Student: The target is the ribosome maturation factor RimP from Anaerobiospirillum.

Target sequence: MAGSLEQKLQELVEPIVQSYGLTLWGLRYRVGRSNAHLQIFVEGENGVDAEACGEITNVLSPLLDTADLIDPAYILEVSSPGLDRILFTREQMLQSVGQEVSVNLKIVTEGRRKIEGLLKAVADDGTLTIEDKTHHQDHLVAFENVSVARIVPDYSSLL

Starting binder: HLTAEEARRILLEEFDRRDVYQIDVYHFFVGGRWVTTFYYYAKDGSLLDKLVTEDIPYDDIIRIARELASKLGRVRRLVVIR

The two are predicted to dock like this:
Amino acid sequence: MAGSLEQKLQELVEPIVQSYGLTLWGLRYRVGRSNAHLQIFVEGENGVDAEACGEITNVLSPLLDTADLIDPAYILEVSSPGLDRILFTREQMLQSVGQEVSVNLKIVTEGRRKIEGLLKAVADDGTLTIEDKTHHQDHLVAFENVSVARIVPDYSSLL
Amino acid sequence: HLTAEEARRILLEEFDRRDVYQIDVYHFFVGGRWVTTFYYYAKDGSLLDKLVTEDIPYDDIIRIARELASKLGRVRRLVVIR
């Protein structure tokens, strides 16, 4: 249900984002008790223009209402991905090899719901190899078991 | 400057006193600080008023937006520029 819904949302959203000269980085739909939150992350070659984001929301809002894909009680968010961007695809993860990542798991594995460390590799089947430097061991995470993957910025290089 | 709780109370009072149909939230990093502007509109699309705040973190802005969305059924726009 949620994966199919997010695919339908992406098919609706992506052409509109592209029409404003932006790239859809990814989207995330989360449902709470009283309302939902549709996050749409966009990026552009020269940064993200707030006016373009606003126009995207003006186009998307009536389309979402008409498509009746999601609960009418929702927050529509359009934003840049940020330094700690969510990684949605295997390609994005592969491009991030060599960076610190934080991965929340769908299914608790070895008593852990969250793994943080250096992303060493992404296998052809999408399996992530993440080095936990604190414990000097590698963790293997199936792509299908990733709930959320994020870049962890190197705070020492930011100072 | 208004705290997150003060901004929340002001906006909820506006919702109670007026026929707010839609709220738009802009959250920008400008001049070394986060500036958030809440625009609220009547059903006919006319601007009723705005509230400008400074230095309220994103998580608090989202918390406020969720509470307001529960009253309206939607928040049309949240734009985050870094």

Tutor: Every structure and effect we discuss comes from computational prediction, not measurement.

Student: What does Y58R/V75P do to the starting binder?

Tutor: It is predicted to be severely damaging. Originally, binder Tyr58 in helix 2 lies against target Glu77 and hydrogen-bonds to it, while the binder's loop residue Val75 grazes target Tyr74. The variant cannot be placed reliably, so its contacts are unknown. Proline might distort the loop leading into strand 4, but either substitution could be responsible. The starting binder remains the working design.

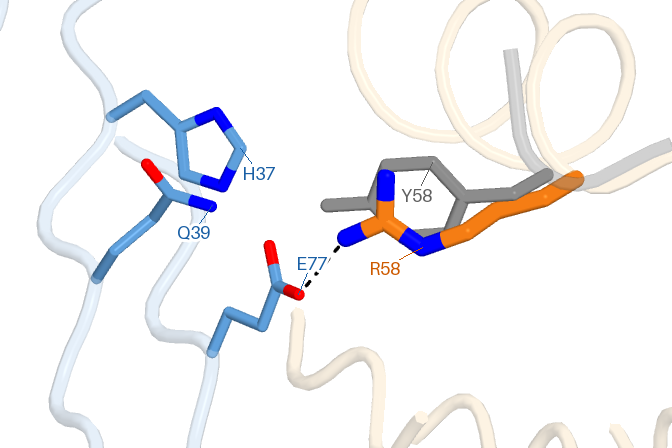
Y58R beside target His37, Gln39 and Glu77, with the old side chain gray, the new one orange and target residues blue. These views use one predicted model apiece and draw its polar contacts as dashes; only those that persist from model to model count as bonds in the text.

Student: What about F28Y?

Tutor: That substitution is tolerated, with little change in rank. Binder Phe28 in strand 1 rests against target Ala50, whereas tyrosine finds no consistent contact. Binder Arg66 also stops packing against target Asn35. Neither contact seems essential here, and the working design keeps phenylalanine.

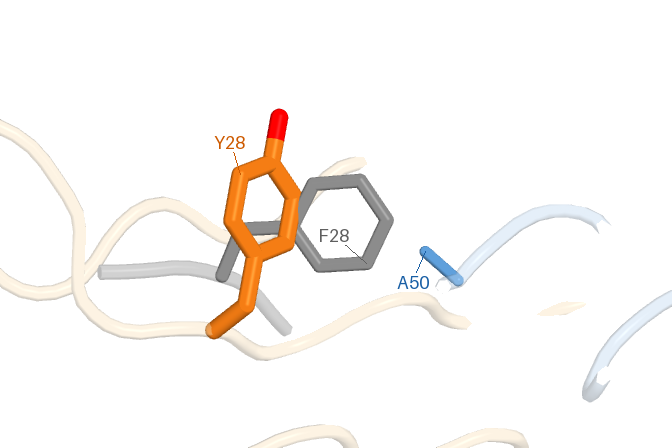
F28Y beside target Ala50.

Student: How does G73V/V80Q fare?

Tutor: It ranks lower and is set aside. Beforehand, Gly73 in the binder's loop just brushes target Pro72, and binder Val80 in strand 4 sits against target Ser79. Afterward, the binding arrangement is uncertain. Valine may restrict a loop that needs glycine's flexibility, or glutamine may support the strand less well, but the pair doesn't separate these possibilities.

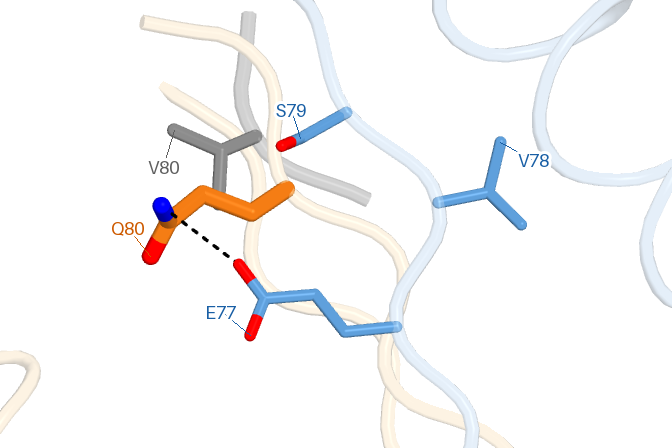
V80Q with target Glu77, Val78 and Ser79.

Student: And R82S, at the binder's C-terminus?

Tutor: Predicted affinity is about the same. Binder Arg82 leans on target Gly82, while serine instead hydrogen-bonds to target Ser80 through both backbone and side chain. Binder Leu78 also gains packing against target Ile75. A long, charged side chain appears unnecessary at this end, though the working design stays as it is.

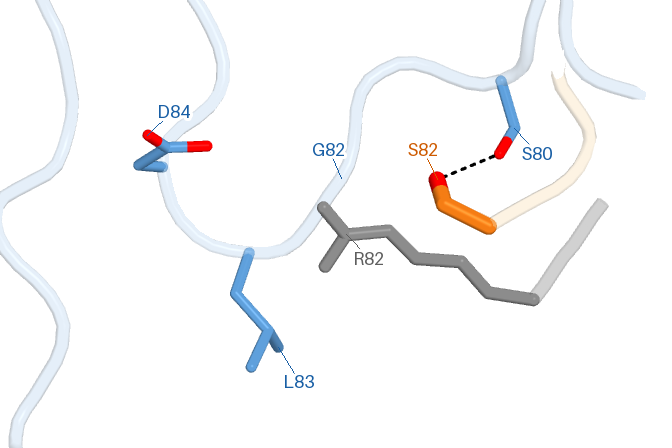
R82S with target Ser80, Gly82, Leu83 and Asp84.

Student: What happens with I62M/L78F?

Tutor: The design holds roughly the same rank. In binder helix 2, Met62 keeps isoleucine's contact with target His37 and also reaches target Ile75. In strand 4, binder Leu78 pairs its backbone with target Leu76 and Val78 and packs against target Glu77, but phenylalanine retains only the Leu76 pairing. A gain on the helix may offset a loss on the strand. Neither substitution is kept.

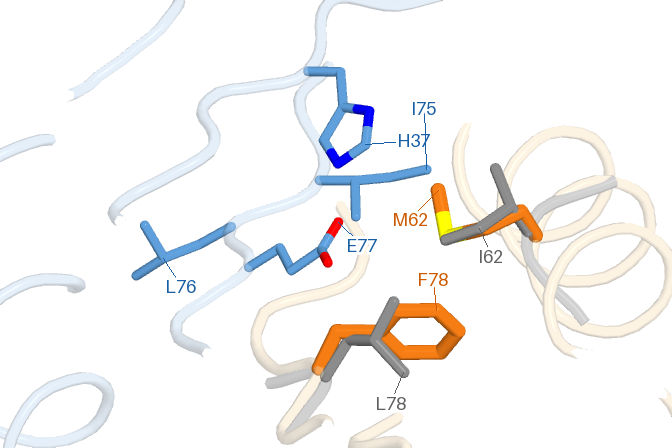
I62M/L78F with target His37, Ile75, Leu76 and Glu77.

Student: What does A69V do?

Tutor: It is predicted to be advantageous. Binder Ala69 in helix 2 hardly reaches target Asn35 and Ile75. Valine settles against target Asn35 and Ala73, and binder Leu78 gains contact with target Ile75. The larger nonpolar side chain probably fills space that alanine leaves open. Val69 joins the working design.

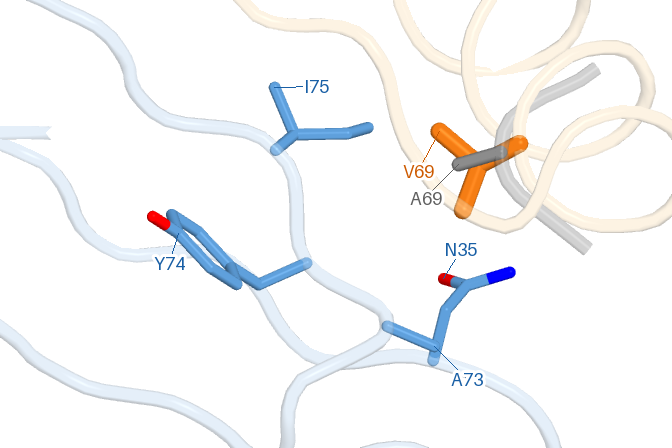
A69V with target Asn35, Ala73, Tyr74 and Ile75.

Student: How about R82Y on that background?

Tutor: Predicted affinity decreases. In the working design, binder Arg82 makes a backbone hydrogen bond to target Ser80 and touches target Gly82. Tyrosine only skims Ser80. Since serine is tolerated, the lost charge is an unlikely explanation; more plausibly, the rigid ring fits poorly and shifts the terminus. Arg82 stays.

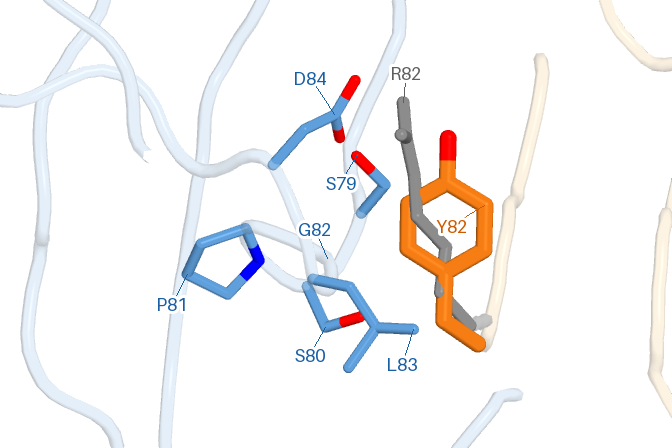
R82Y with target Ser79, Ser80, Pro81, Gly82, Leu83 and Asp84.

Student: What is the effect of F28I/S70D?

Tutor: This design ranks higher. Binder Ile28 preserves phenylalanine's packing against target Ala50. In helix 2, binder Ser70 has only marginal contact with target Ser34 and Asn35 in the working design, whereas aspartate hydrogen-bonds to both. Its carboxylate is a good acceptor, which may suit this polar loop. Elsewhere, binder Tyr26 gains packing against target Ala50 and Gly54, while binder Arg77 loses its hydrogen bond to target Thr57. Both substitutions carry forward, and neither can take the credit alone.

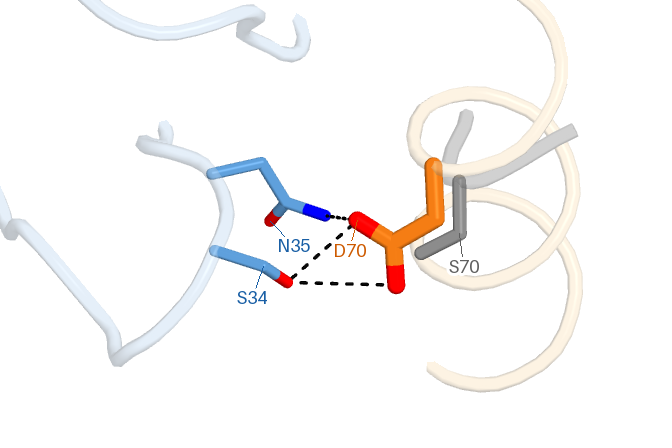
S70D beside target Ser34 and Asn35.

Student: And R76V?

Tutor: Predicted affinity increases greatly, and Val76 enters the working design. With either arginine or valine, this binder position in strand 4 pairs its backbone with target Tyr74 and Leu76, so its own contacts don't explain the gain. Valine branches at its beta carbon and favors an extended backbone, so it may steady the paired strand. Meanwhile, binder Arg66 gains hydrogen bonds to target Ser34 and the backbone of target Asn35, and packs against Asn35. Binder Asp70 gives up its bond to Ser34.

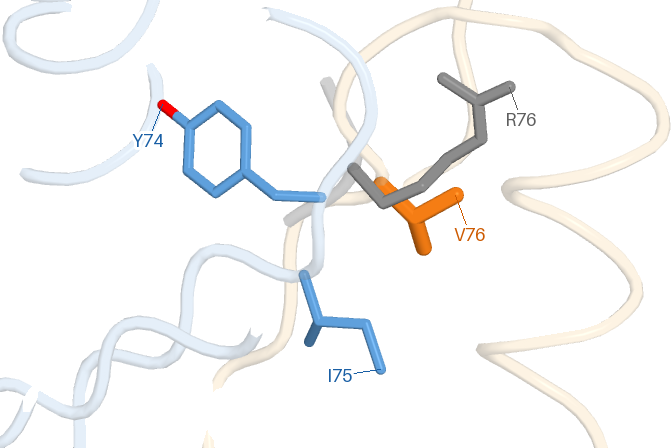
R76V beside target Tyr74 and Ile75.

Student: Where does R66E/V75K rank?

Tutor: About level with the working design. Binder Glu66 in helix 2 keeps the packing and its own backbone bond to target Asn35, but loses arginine's other hydrogen bonds to that loop. Binder Lys75 retains valine's backbone bond with target Pro72 and packing against target Tyr74 and Leu76. It adds a salt bridge to target Asp65, and both touches and hydrogen-bonds to target Ser61.

Elsewhere, binder Arg77 loses its bond to Ser61, binder Tyr26 leaves target Gly54, and binder Ile81 shifts from target Val48 to Asp49. The gains and losses may cancel, and the pair is not adopted.

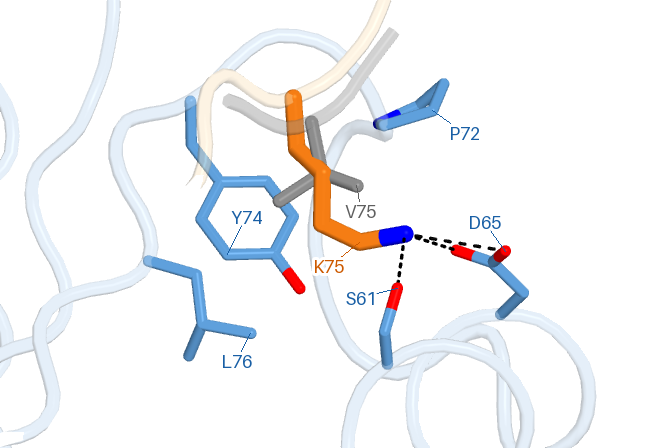
V75K with target Ser61, Asp65, Pro72, Tyr74 and Leu76.

Student: What comes of I28V?

Tutor: It is predicted to be tolerated, without a clear benefit. Binder Ile28 now only grazes target Ala50, and the smaller valine does likewise, so this position probably contributes little directly. Binder Arg77 picks up packing against target Asn58. The working design retains Ile28.

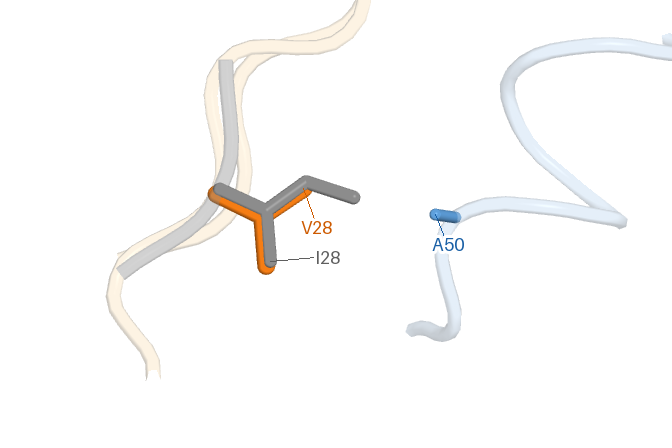
I28V beside target Ala50.

Student: How does V76I compare?

Tutor: The ranking hardly moves. Binder Ile76 has the same backbone pairing with target Tyr74 and Leu76 as valine, and binder Arg77 again adds packing against target Asn58. Isoleucine is also beta-branched, which fits the idea that strand preference matters here. Val76 remains.

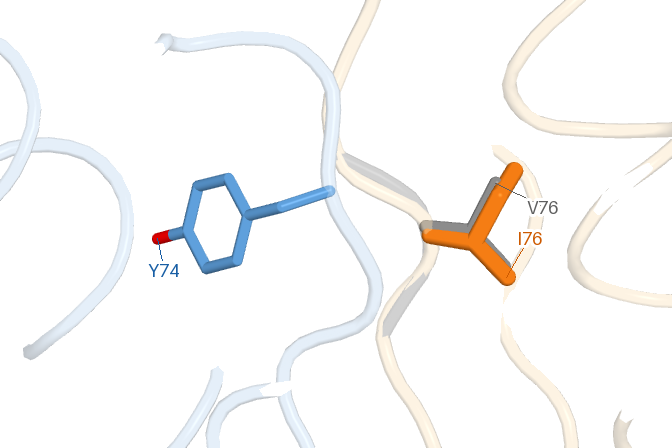
V76I beside target Tyr74.

Student: What about Y58F?

Tutor: Predicted affinity is essentially unchanged. Removing the hydroxyl from binder Tyr58 costs the hydrogen bonds to target Gln39 and Glu77, but the ring still lies against Glu77. The packing between binder Arg77 and target Asn58 appears here too. The hydroxyl looks dispensable, perhaps because water can satisfy its partners. Tyr58 stays in the working design.

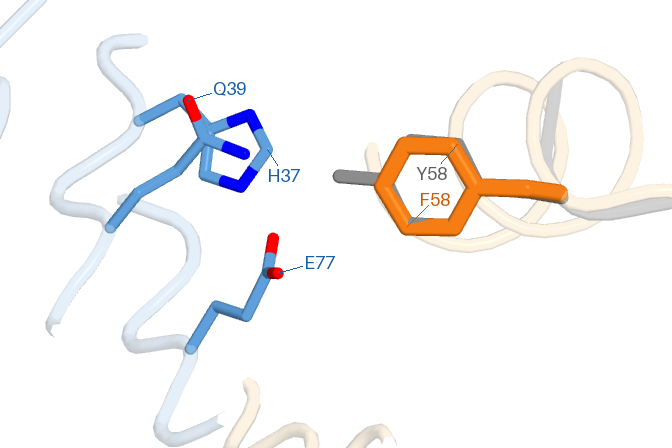
Y58F with target His37, Gln39 and Glu77.

Student: What happens with V80Y?

Tutor: It is tolerated, ranking alongside the working design. Like valine, binder Tyr80 packs against target Glu77 and Ser79 and pairs its backbone with target Val78 and Ser80. Binder Arg82 gains hydrogen bonds to the backbones of target Ser80 and Pro81, plus packing against Pro81. There seems to be room for a ring while the pairing holds, but the added contacts bring no clear advantage, so Val80 is retained.

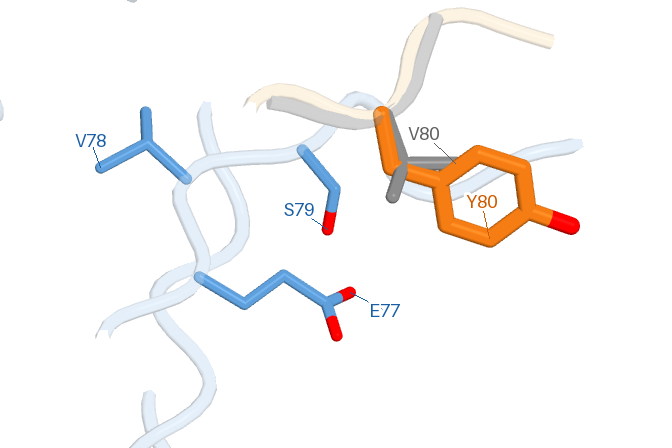
V80Y with target Glu77, Val78 and Ser79.

Student: And R82T?

Tutor: The predicted effect is neutral. Binder Thr82 keeps arginine's backbone hydrogen bond to target Ser80 and also bonds to it through its side chain, while binder Arg77 gains packing against target Asn58. As with serine, a small polar residue appears to fit without improving matters. The substitution is not carried forward.

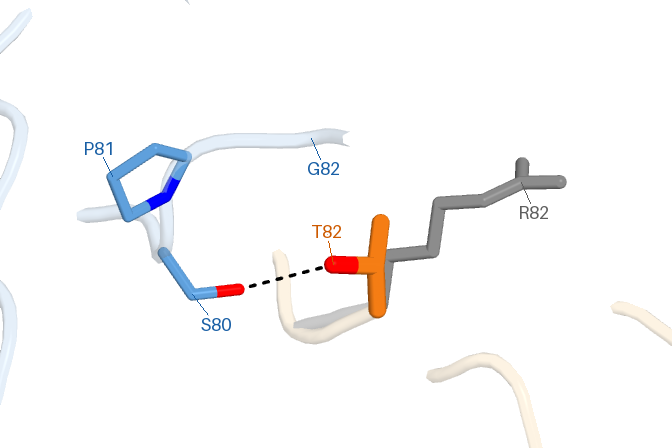
R82T with target Ser80, Pro81 and Gly82.

Student: Which design is best overall?

Tutor: The working design carrying F28I/A69V/S70D/R76V. It ranks far higher than the start, and its interface is predicted with confidence.

Final sequence: HLTAEEARRILLEEFDRRDVYQIDVYHIFVGGRWVTTFYYYAKDGSLLDKLVTEDIPYDDIIRIARELVDKLGRVVRLVVIR

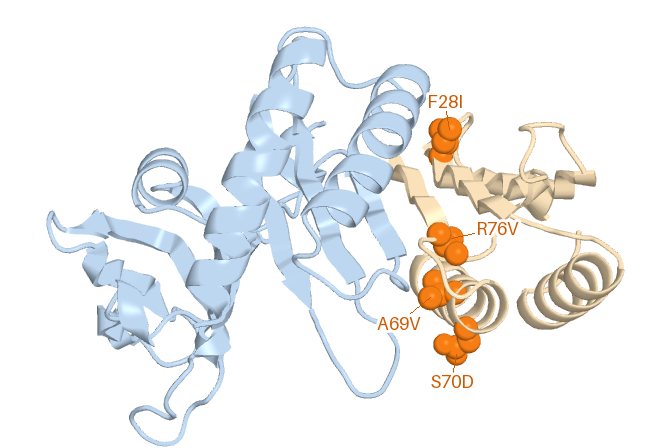
The whole final complex, with the target pale blue, the binder pale orange and side chains that differ from the start as orange spheres.

Student: So what does this target want from a binder?

Tutor: The predictions favor a binder strand that pairs along target Tyr74 to Ser80, through the backbones of binder positions 76, 78 and 80. Position 76 does best with beta-branched valine or isoleucine, leucine serves at 78, and 80 accepts valine or tyrosine. Alongside, the binder's hydrophobic Tyr26, Val79 and Ile81 cover the patch around target Ala50, while binder Arg77 hydrogen-bonds to target Asn58 and Ser61, though no substitution tests those positions.

On binder helix 2, the favored arrangement has an aromatic ring at 58 against target Glu77, a nonpolar residue at 62 against target His37, and valine rather than alanine at 69. Polar side chains at binder positions 66 and 70 meet the target's Ser34 and Asn35.

The predictions argue against arginine at binder position 76 and tyrosine at 82, where arginine, serine and threonine all fit. They also disfavor Y58R/V75P and G73V/V80Q as pairs, which suggests caution about stiffening the binder loop that leads into the paired strand.